Engineer: The target is a DNA-directed RNA polymerase specialized sigma24 family protein from Streptosporangium, with this sequence: MNPALKPEKSMLPHRSRSRRPGDRQPSADPLLLALTEQVDAACAGLAVQAPASRLRSLADLRAALHEVADEALRQAMRQARGEGWSLRRIAAHAGCSHEQVRQMLQDGPR

The starting minibinder is: PSRFARALERLIKRFFSRAEDSLPIAIKLSSIVKQFILLLIPEEEKEEINRTFERVLKKQIKEFLA

Predicted structure:
Amino acid sequence: MNPALKPEKSMLPHRSRSRRPGDRQPSADPLLLALTEQVDAACAGLAVQAPASRLRSLADLRAALHEVADEALRQAMRQARGEGWSLRRIAAHAGCSHEQVRQMLQDGPR
Amino acid sequence: PSRFARALERLIKRFFSRAEDSLPIAIKLSSIVKQFILLLIPEEEKEEINRTFERVLKKQIKEFLA
Repeated sequence: MNPALKPEKSMLPHRSRSRRPGDRQPSADPLLLALTEQVDAACAGLAVQAPASRLRSLADLRAALHEVADEALRQAMRQARGEGWSLRRIAAHAGCSHEQVRQMLQDGPR
Repeated sequence: PSRFARALERLIKRFFSRAEDSLPIAIKLSSIVKQFILLLIPEEEKEEINRTFERVLKKQIKEFLA
């Protein structure tokens, strides 16, 4: 929230100054934008909760997103293997070790 | 069902099992996870995810309110 108190009338409801000229265009992926807005709303709602409830909810969300991201990464690794990529090449692109790639591929049969 | 659909169902159930007195939070976390999955899969797989979401979420809300 932010904006607010600044000299010029803004086209954007949240800012009194114009945006920097070098800002890149937003992503053309509407699902990413919707996800960002939902996460922001959830964080705001959690900020008014008791500390224990907030910690529990954030931990649950983090774990859930990690599980989904791991499955997506495994699927991408399997696809790369089907295209003939070595484990080393996969590791280099995934930003992890060769041993991590081996372990992830072992955990996801099919 | 896809691994993502099975993961979604399991994760929604987990959110509701831990959301003793916070139904809106369980719903919101479930929605965030669904949207995240939709970012990661091709278009032709999205119908299954949306169908799974609606089915599981409706059931969990009904059980929560009972």

Where do they meet?

Analyst: On a mostly helical surface of the target. Binder helix 1 runs past the target's acidic Asp60, Glu67 and Glu71, while helix 2 covers nonpolar target residues such as Leu35, Leu61, Leu65 and Val68. All structures and outcomes here are computed rather than measured. Each candidate carries mutations in the binder and is compared with its parent, the best design so far.

Engineer: What is the expected affinity change for Arg18Val?

Analyst: None to speak of, so the parent stays. In helix 1, Arg18 forms a salt bridge with target Asp60, which valine hardly reaches. The bridge from binder Arg3 to target Glu71 also disappears, suggesting that neither pairing is essential.

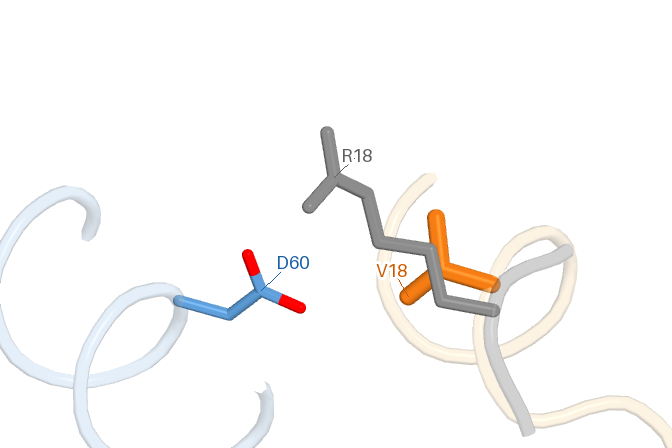
Arg18Val beside target Asp60, with the old side chain in gray, the new one in orange and target residues in blue. These views use one predicted model apiece and draw its polar contacts as dashes; the discussion ignores those that don't recur across predictions.

Engineer: Is the binder improved by Gln35Asn with Phe36Leu?

Analyst: It appears not; predicted binding is unchanged. On helix 2, position 35 trades packing against target Leu35 for a hydrogen bond to target Gln38. Leucine at 36 keeps the ring's contact with target Val68, loses Leu65 and Ala69, and picks up Leu35. These exchanges may balance out.

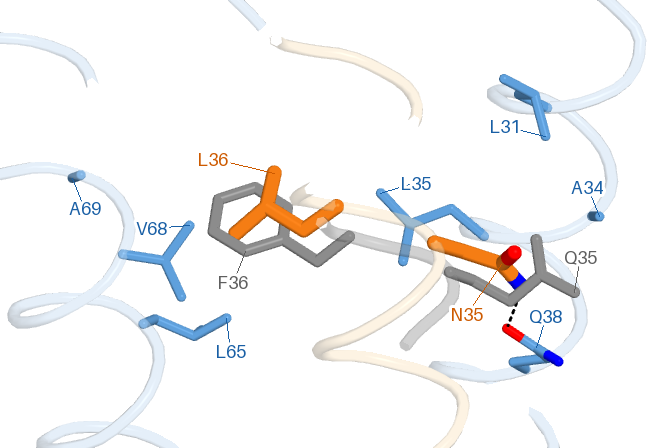
Gln35Asn and Phe36Leu with target Leu35, Gln38, Leu65, Val68 and Ala69.

Engineer: What does Leu11His do to binding?

Analyst: It greatly strengthens predicted binding, and this candidate becomes the parent. Histidine rests on target Ala64 as leucine does, but adds a hydrogen bond to Glu67. Further along helix 1, binder Arg14 moves its salt bridge from target Glu67 to Asp60, and binder Phe15 gains contact with target Leu61. A ring that both packs and hydrogen-bonds probably suits this border between nonpolar and acidic surface.

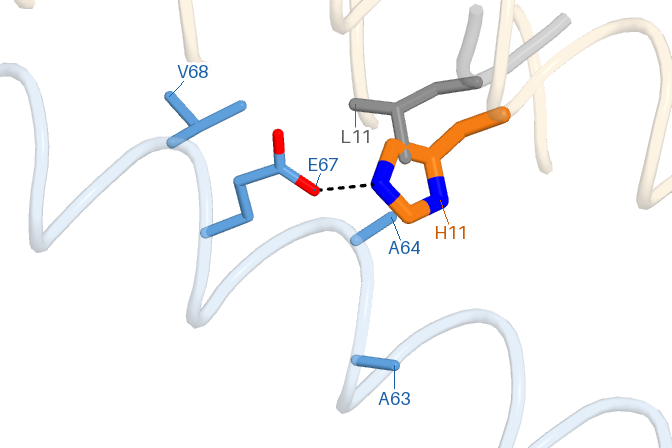
Leu11His with target Ala63, Ala64, Glu67 and Val68.

Engineer: Is binding preserved, improved or reduced following Ala7Tyr and His11Val?

Analyst: Sharply reduced, by prediction. Tyr7 in helix 1 lies against target Glu71, whereas alanine only grazes Glu67. Val11 still meets target Ala64 but cannot hydrogen-bond to Glu67, and binder Arg14 loses its hold on target Asp60. Removing histidine is the likely cause, though tyrosine may contribute.

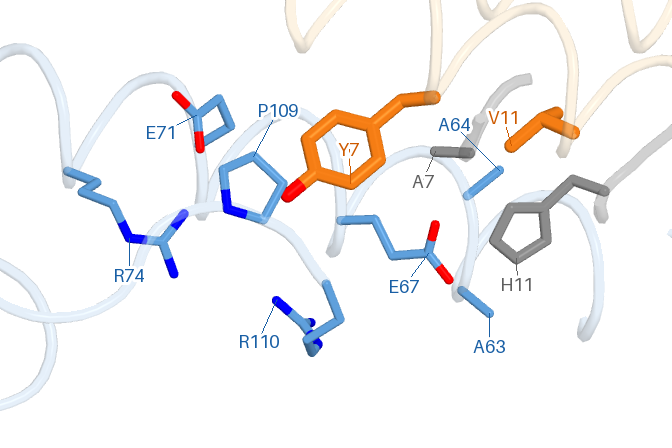
Ala7Tyr and His11Val with target residues including Ala64, Glu67 and Glu71.

Engineer: If we introduce Phe36Trp and Leu38Tyr, should we expect improvement?

Analyst: No, expect a decline. Trp36 keeps the contacts with target Leu65, Val68 and Ala69, adding Leu35 and a hydrogen bond to the Leu65 backbone. Nearby on helix 2, Tyr38 gives up leucine's packing against target Leu31. Either that loss or tryptophan's bulk could be responsible.

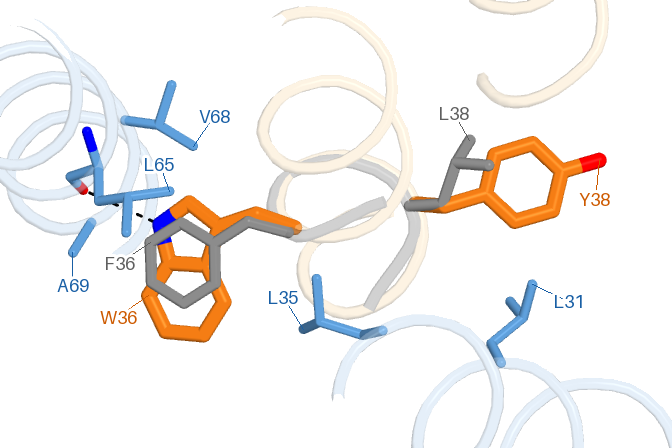
Phe36Trp and Leu38Tyr with target Leu31, Leu35, Leu65, Val68 and Ala69.

Engineer: Is the Phe4Arg version a better binder than the parent?

Analyst: No, it is predicted to be poorer. Near the start of helix 1, Phe4 sits against target Val68, Glu71, Ala72 and Gln75. Arginine retains Glu71 and hydrogen-bonds to Gln75, but leaves Val68 and Ala72. Covering that nonpolar patch seems worth more than bringing a positive charge near an acid.

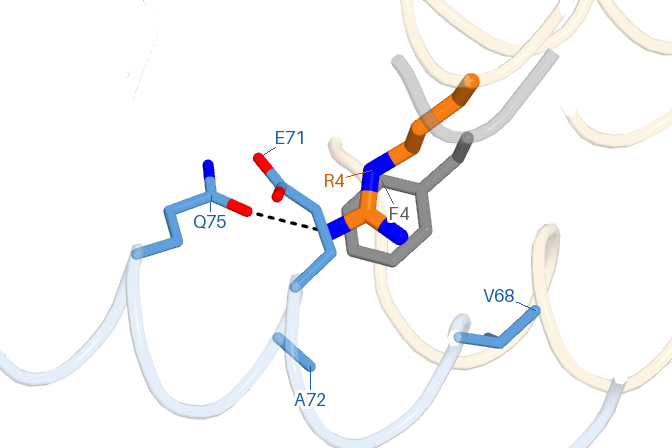
Phe4Arg with target Val68, Glu71, Ala72 and Gln75.

Engineer: What affinity change is expected for Lys28Gly?

Analyst: Essentially none. Lys28, on helix 2, leans on target Ala41 and Ala42, while glycine has no lasting contact with the target. That packing apparently contributes little.

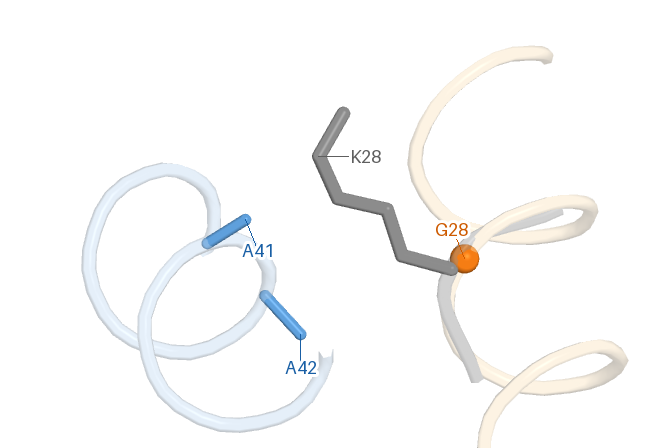
Lys28Gly with target Ala41 and Ala42.

Engineer: Do Glu20His and Leu29Thr improve the binder?

Analyst: It appears not; modelled binding worsens. In the binder's loop, position 20 loses its salt bridge with target Arg56. On helix 2, Leu29 touches target Ser57 and Leu61, while threonine reaches only Leu61. A shorter, more polar side chain may fill this spot poorly, but the two effects are not separated.

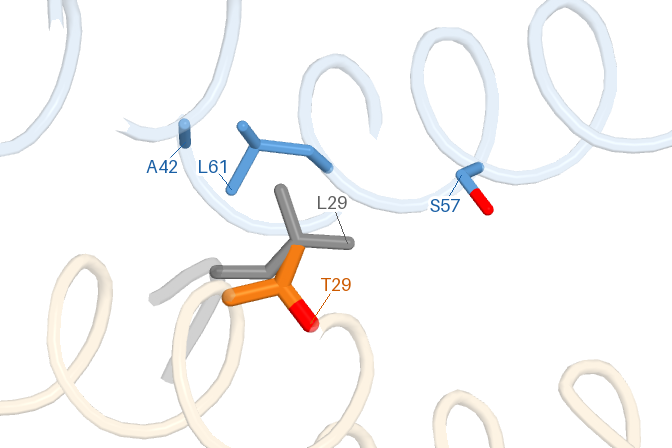
Leu29Thr with target Ala42, Ser57 and Leu61.

Engineer: What does Ser22Val do to binding?

Analyst: Nothing notable; predicted binding holds steady. Serine in the binder's loop only brushes target Gln49, and valine settles against it. Extra nonpolar contact with a polar loop residue may simply offer little.

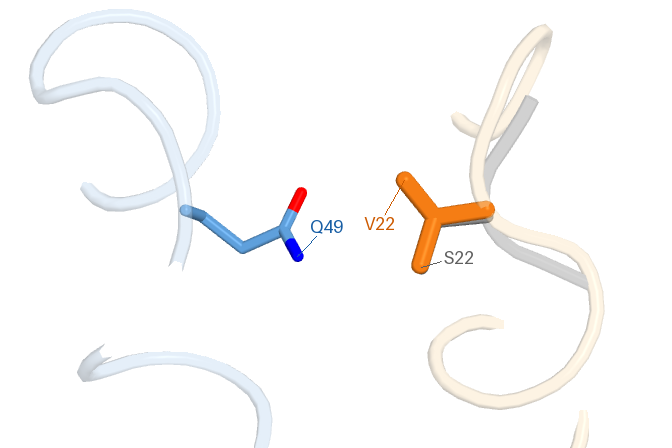
Ser22Val beside target Gln49.

Engineer: Following Arg18Glu, is binding preserved, improved or reduced?

Analyst: Preserved, in the prediction. Glutamate keeps arginine's packing against target Arg56, but replaces the salt bridge to Asp60 with a close approach of two negative charges. Tolerating even this reversal suggests that binder position 18 is permissive.

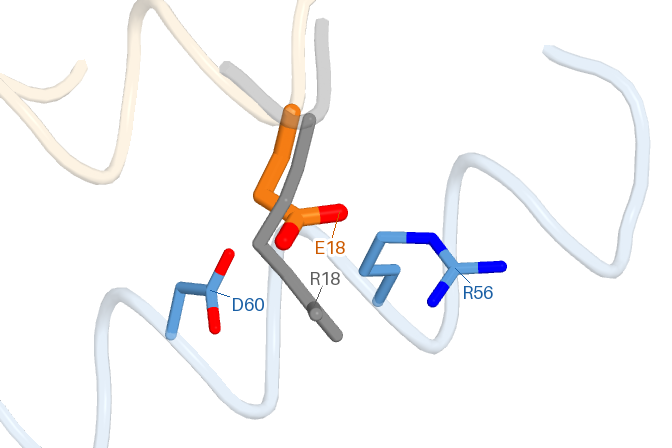
Arg18Glu with target Arg56 and Asp60.

Engineer: Should we expect improvement from His11Met with Ser22Leu?

Analyst: No, a decline is expected. Met11 spreads over target Ala64, Glu67 and Val68 without histidine's hydrogen bond, and binder Phe15 loses target Leu61. Leu22 meets target Gln49, as valine does to no effect. That points to position 11, where broader packing seems unable to replace the polar interaction.

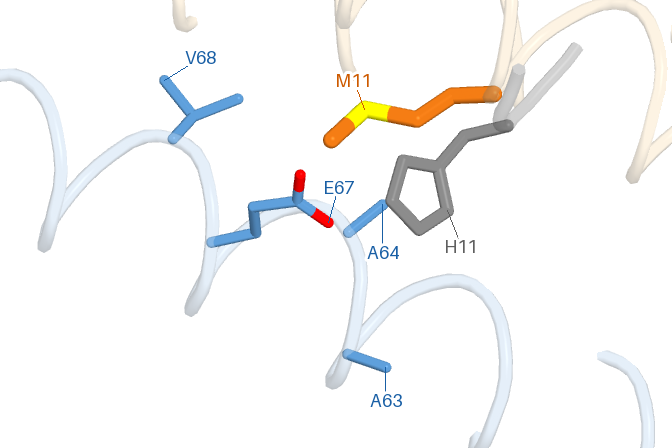
His11Met with target Ala63, Ala64, Glu67 and Val68.

Engineer: Does the candidate with Arg18Gln and Phe36Ile bind better than the parent?

Analyst: No, its computed binding is far poorer. Gln18 loses the salt bridge and only skims target Arg56 and Asp60. Ile36 contacts target Leu35 and Leu65, but no longer Val68 or Ala69, and binder Leu38 comes off target Leu31. Since position 18 tolerates other substitutions, the beta-branched isoleucine is the likelier cause.

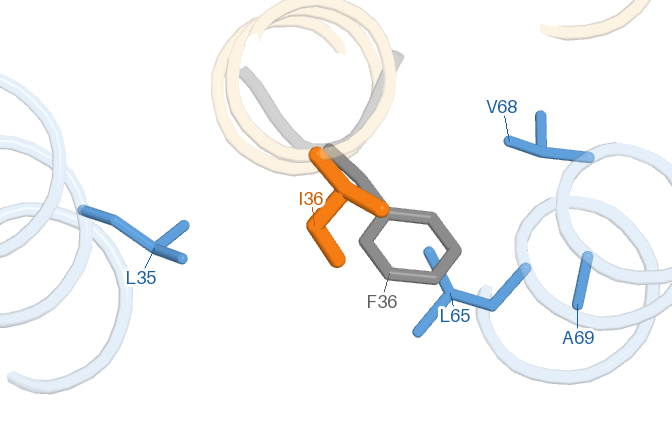
Phe36Ile with target Leu35, Leu65, Val68 and Ala69.

Engineer: What is the expected affinity change for Arg3Tyr?

Analyst: Nothing appreciable. In this parent, Arg3 on helix 1 touches target Glu71 and forms a salt bridge with Asp107. Tyrosine swaps that bridge for a hydrogen bond to target Glu67, and lies against Glu67, Glu71, Pro109 and Arg110. The gains may merely offset the loss.

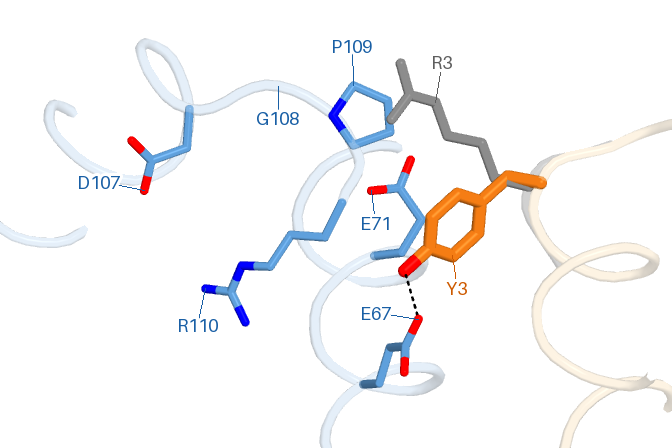
Arg3Tyr with target Glu67, Glu71 and Asp107 through Arg110.

Engineer: Is the binder improved by Glu20Leu with Ile37Phe?

Analyst: It appears not; predicted binding worsens greatly. Leu20 cannot form the salt bridge to target Arg56. Phe37, on helix 2, touches target Val68 as isoleucine does, but binder Phe4 loses Val68, and binder Arg14 loses its bridge to target Asp60. The larger ring may disturb how the helices sit, though this pair alone cannot establish that.

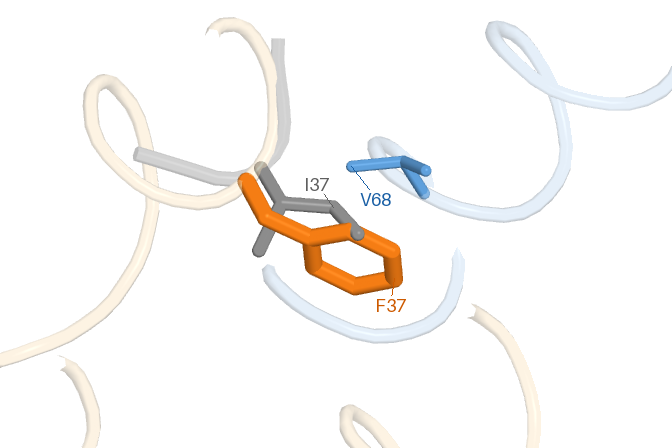
Ile37Phe beside target Val68.

Engineer: What does Arg14His do to binding?

Analyst: Nothing notable; modelled binding stays level. On helix 1, histidine keeps arginine's packing against target Asp60 and replaces the salt bridge with a hydrogen bond. A polar partner seems sufficient there, without a full positive charge.

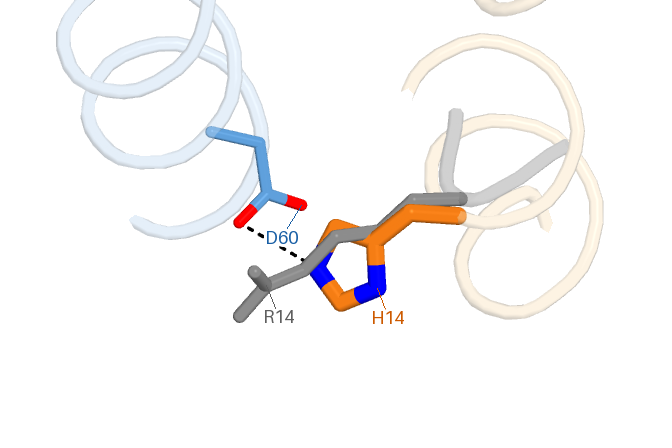
Arg14His beside target Asp60.

Engineer: Is binding preserved, improved or reduced following Glu20Leu and Lys28Arg?

Analyst: Predicted binding is preserved, so the parent still carries Leu11His alone. Position 20 again loses its bridge to target Arg56, while Arg28 keeps target Ala42, leaves Ala41 and hydrogen-bonds to Gln38. Binder Arg3 also regains its bridge to target Glu71. Unless those gains compensate, binder Glu20 seems dispensable, which casts more suspicion on Ile37Phe and Leu29Thr in the earlier pairs.

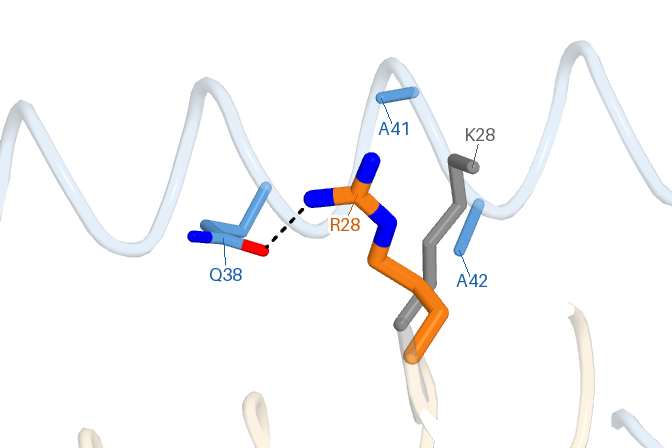
Lys28Arg with target Gln38, Ala41 and Ala42.

Engineer: If we introduce Ala7Ile and Ser22Asn, should we expect improvement?

Analyst: Yes, improvement is expected, and both mutations join the parent. Ile7 packs against target Glu67 and Glu71, where alanine scarcely reaches Glu67. Asn22, like serine, only brushes target Gln49. Isoleucine plausibly helps by resting on the glutamates' nonpolar stems, but no candidate isolates its effect.

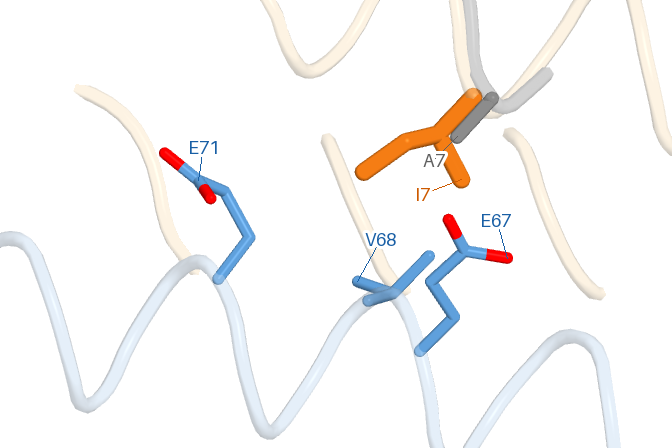
Ala7Ile with target Glu67, Val68 and Glu71.

Engineer: Is the Lys46Tyr version a better binder than this parent?

Analyst: No, they are predicted to be on par. Lys46, on helix 3, makes marginal contact with target Leu31, and tyrosine rests against it. Added packing at this edge of the site apparently matters little.

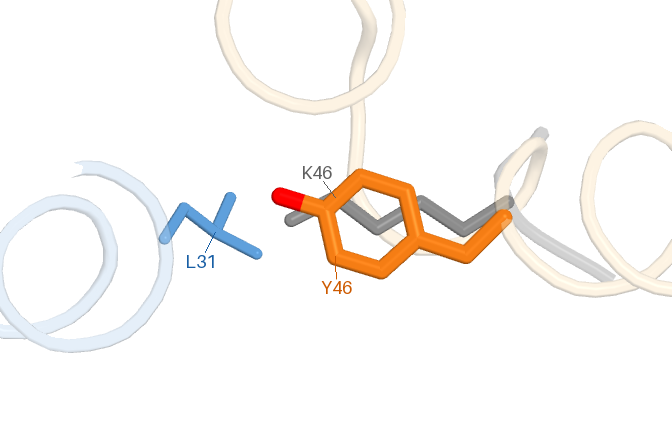
Lys46Tyr beside target Leu31.

Engineer: What affinity change is expected for Arg10Leu with Phe36Leu?

Analyst: None of note. Position 10 on helix 1 loses its salt bridge to target Glu67. Leu36 drops target Ala69 but holds Leu65 and Val68. Both candidates with leucine here retain Val68, unlike the one with isoleucine, which may explain their tolerance.

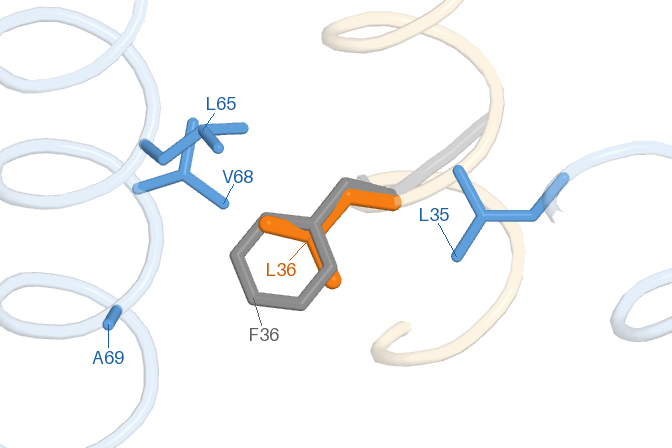
Phe36Leu with target Leu35, Leu65, Val68 and Ala69.

Engineer: Which design is best overall?

Analyst: The one carrying Ala7Ile, Leu11His and Ser22Asn. It is predicted to bind far better than the start, with a confidently modelled interface. Its sequence is: PSRFARILERHIKRFFSRAEDNLPIAIKLSSIVKQFILLLIPEEEKEEINRTFERVLKKQIKEFLA

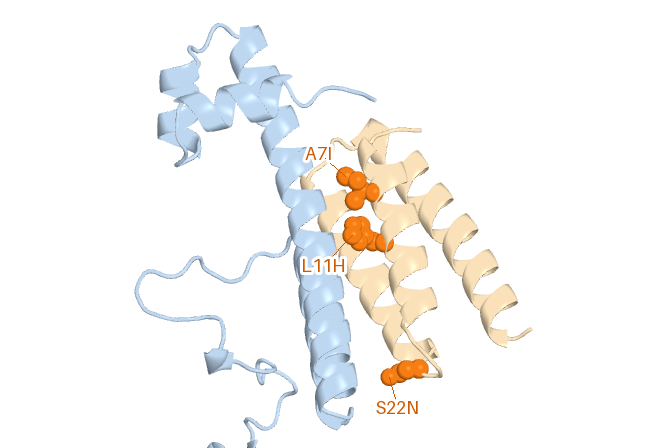
The whole complex, with the target in pale blue, the binder in pale orange, and binder Ile7, His11 and Asn22 as orange spheres.

Engineer: What does this target want from a binder?

Analyst: On helix 1, the predictions most clearly favor histidine at 11, packing against target Ala64 while hydrogen-bonding to Glu67. They also favor phenylalanine at 4 over target Val68 and Ala72, and probably isoleucine at 7. On helix 2 they favor well-fitted nonpolar side chains: Leu29, Ile37, and phenylalanine or leucine at 36, although that evidence comes from paired mutations. Binder Ile32, Leu39 and Leu40 also cover nonpolar surface, but are untested.

Binder positions 3, 10, 14, 18, 28 and 46 appear tolerant, as probably are 20 and 22, and individual salt bridges seem to count for little. The predictions argue against arginine at 4 and nonpolar replacements at 11. Less certainly, they disfavor threonine at 29, isoleucine at 36, phenylalanine at 37, and tryptophan at 36 combined with tyrosine at 38.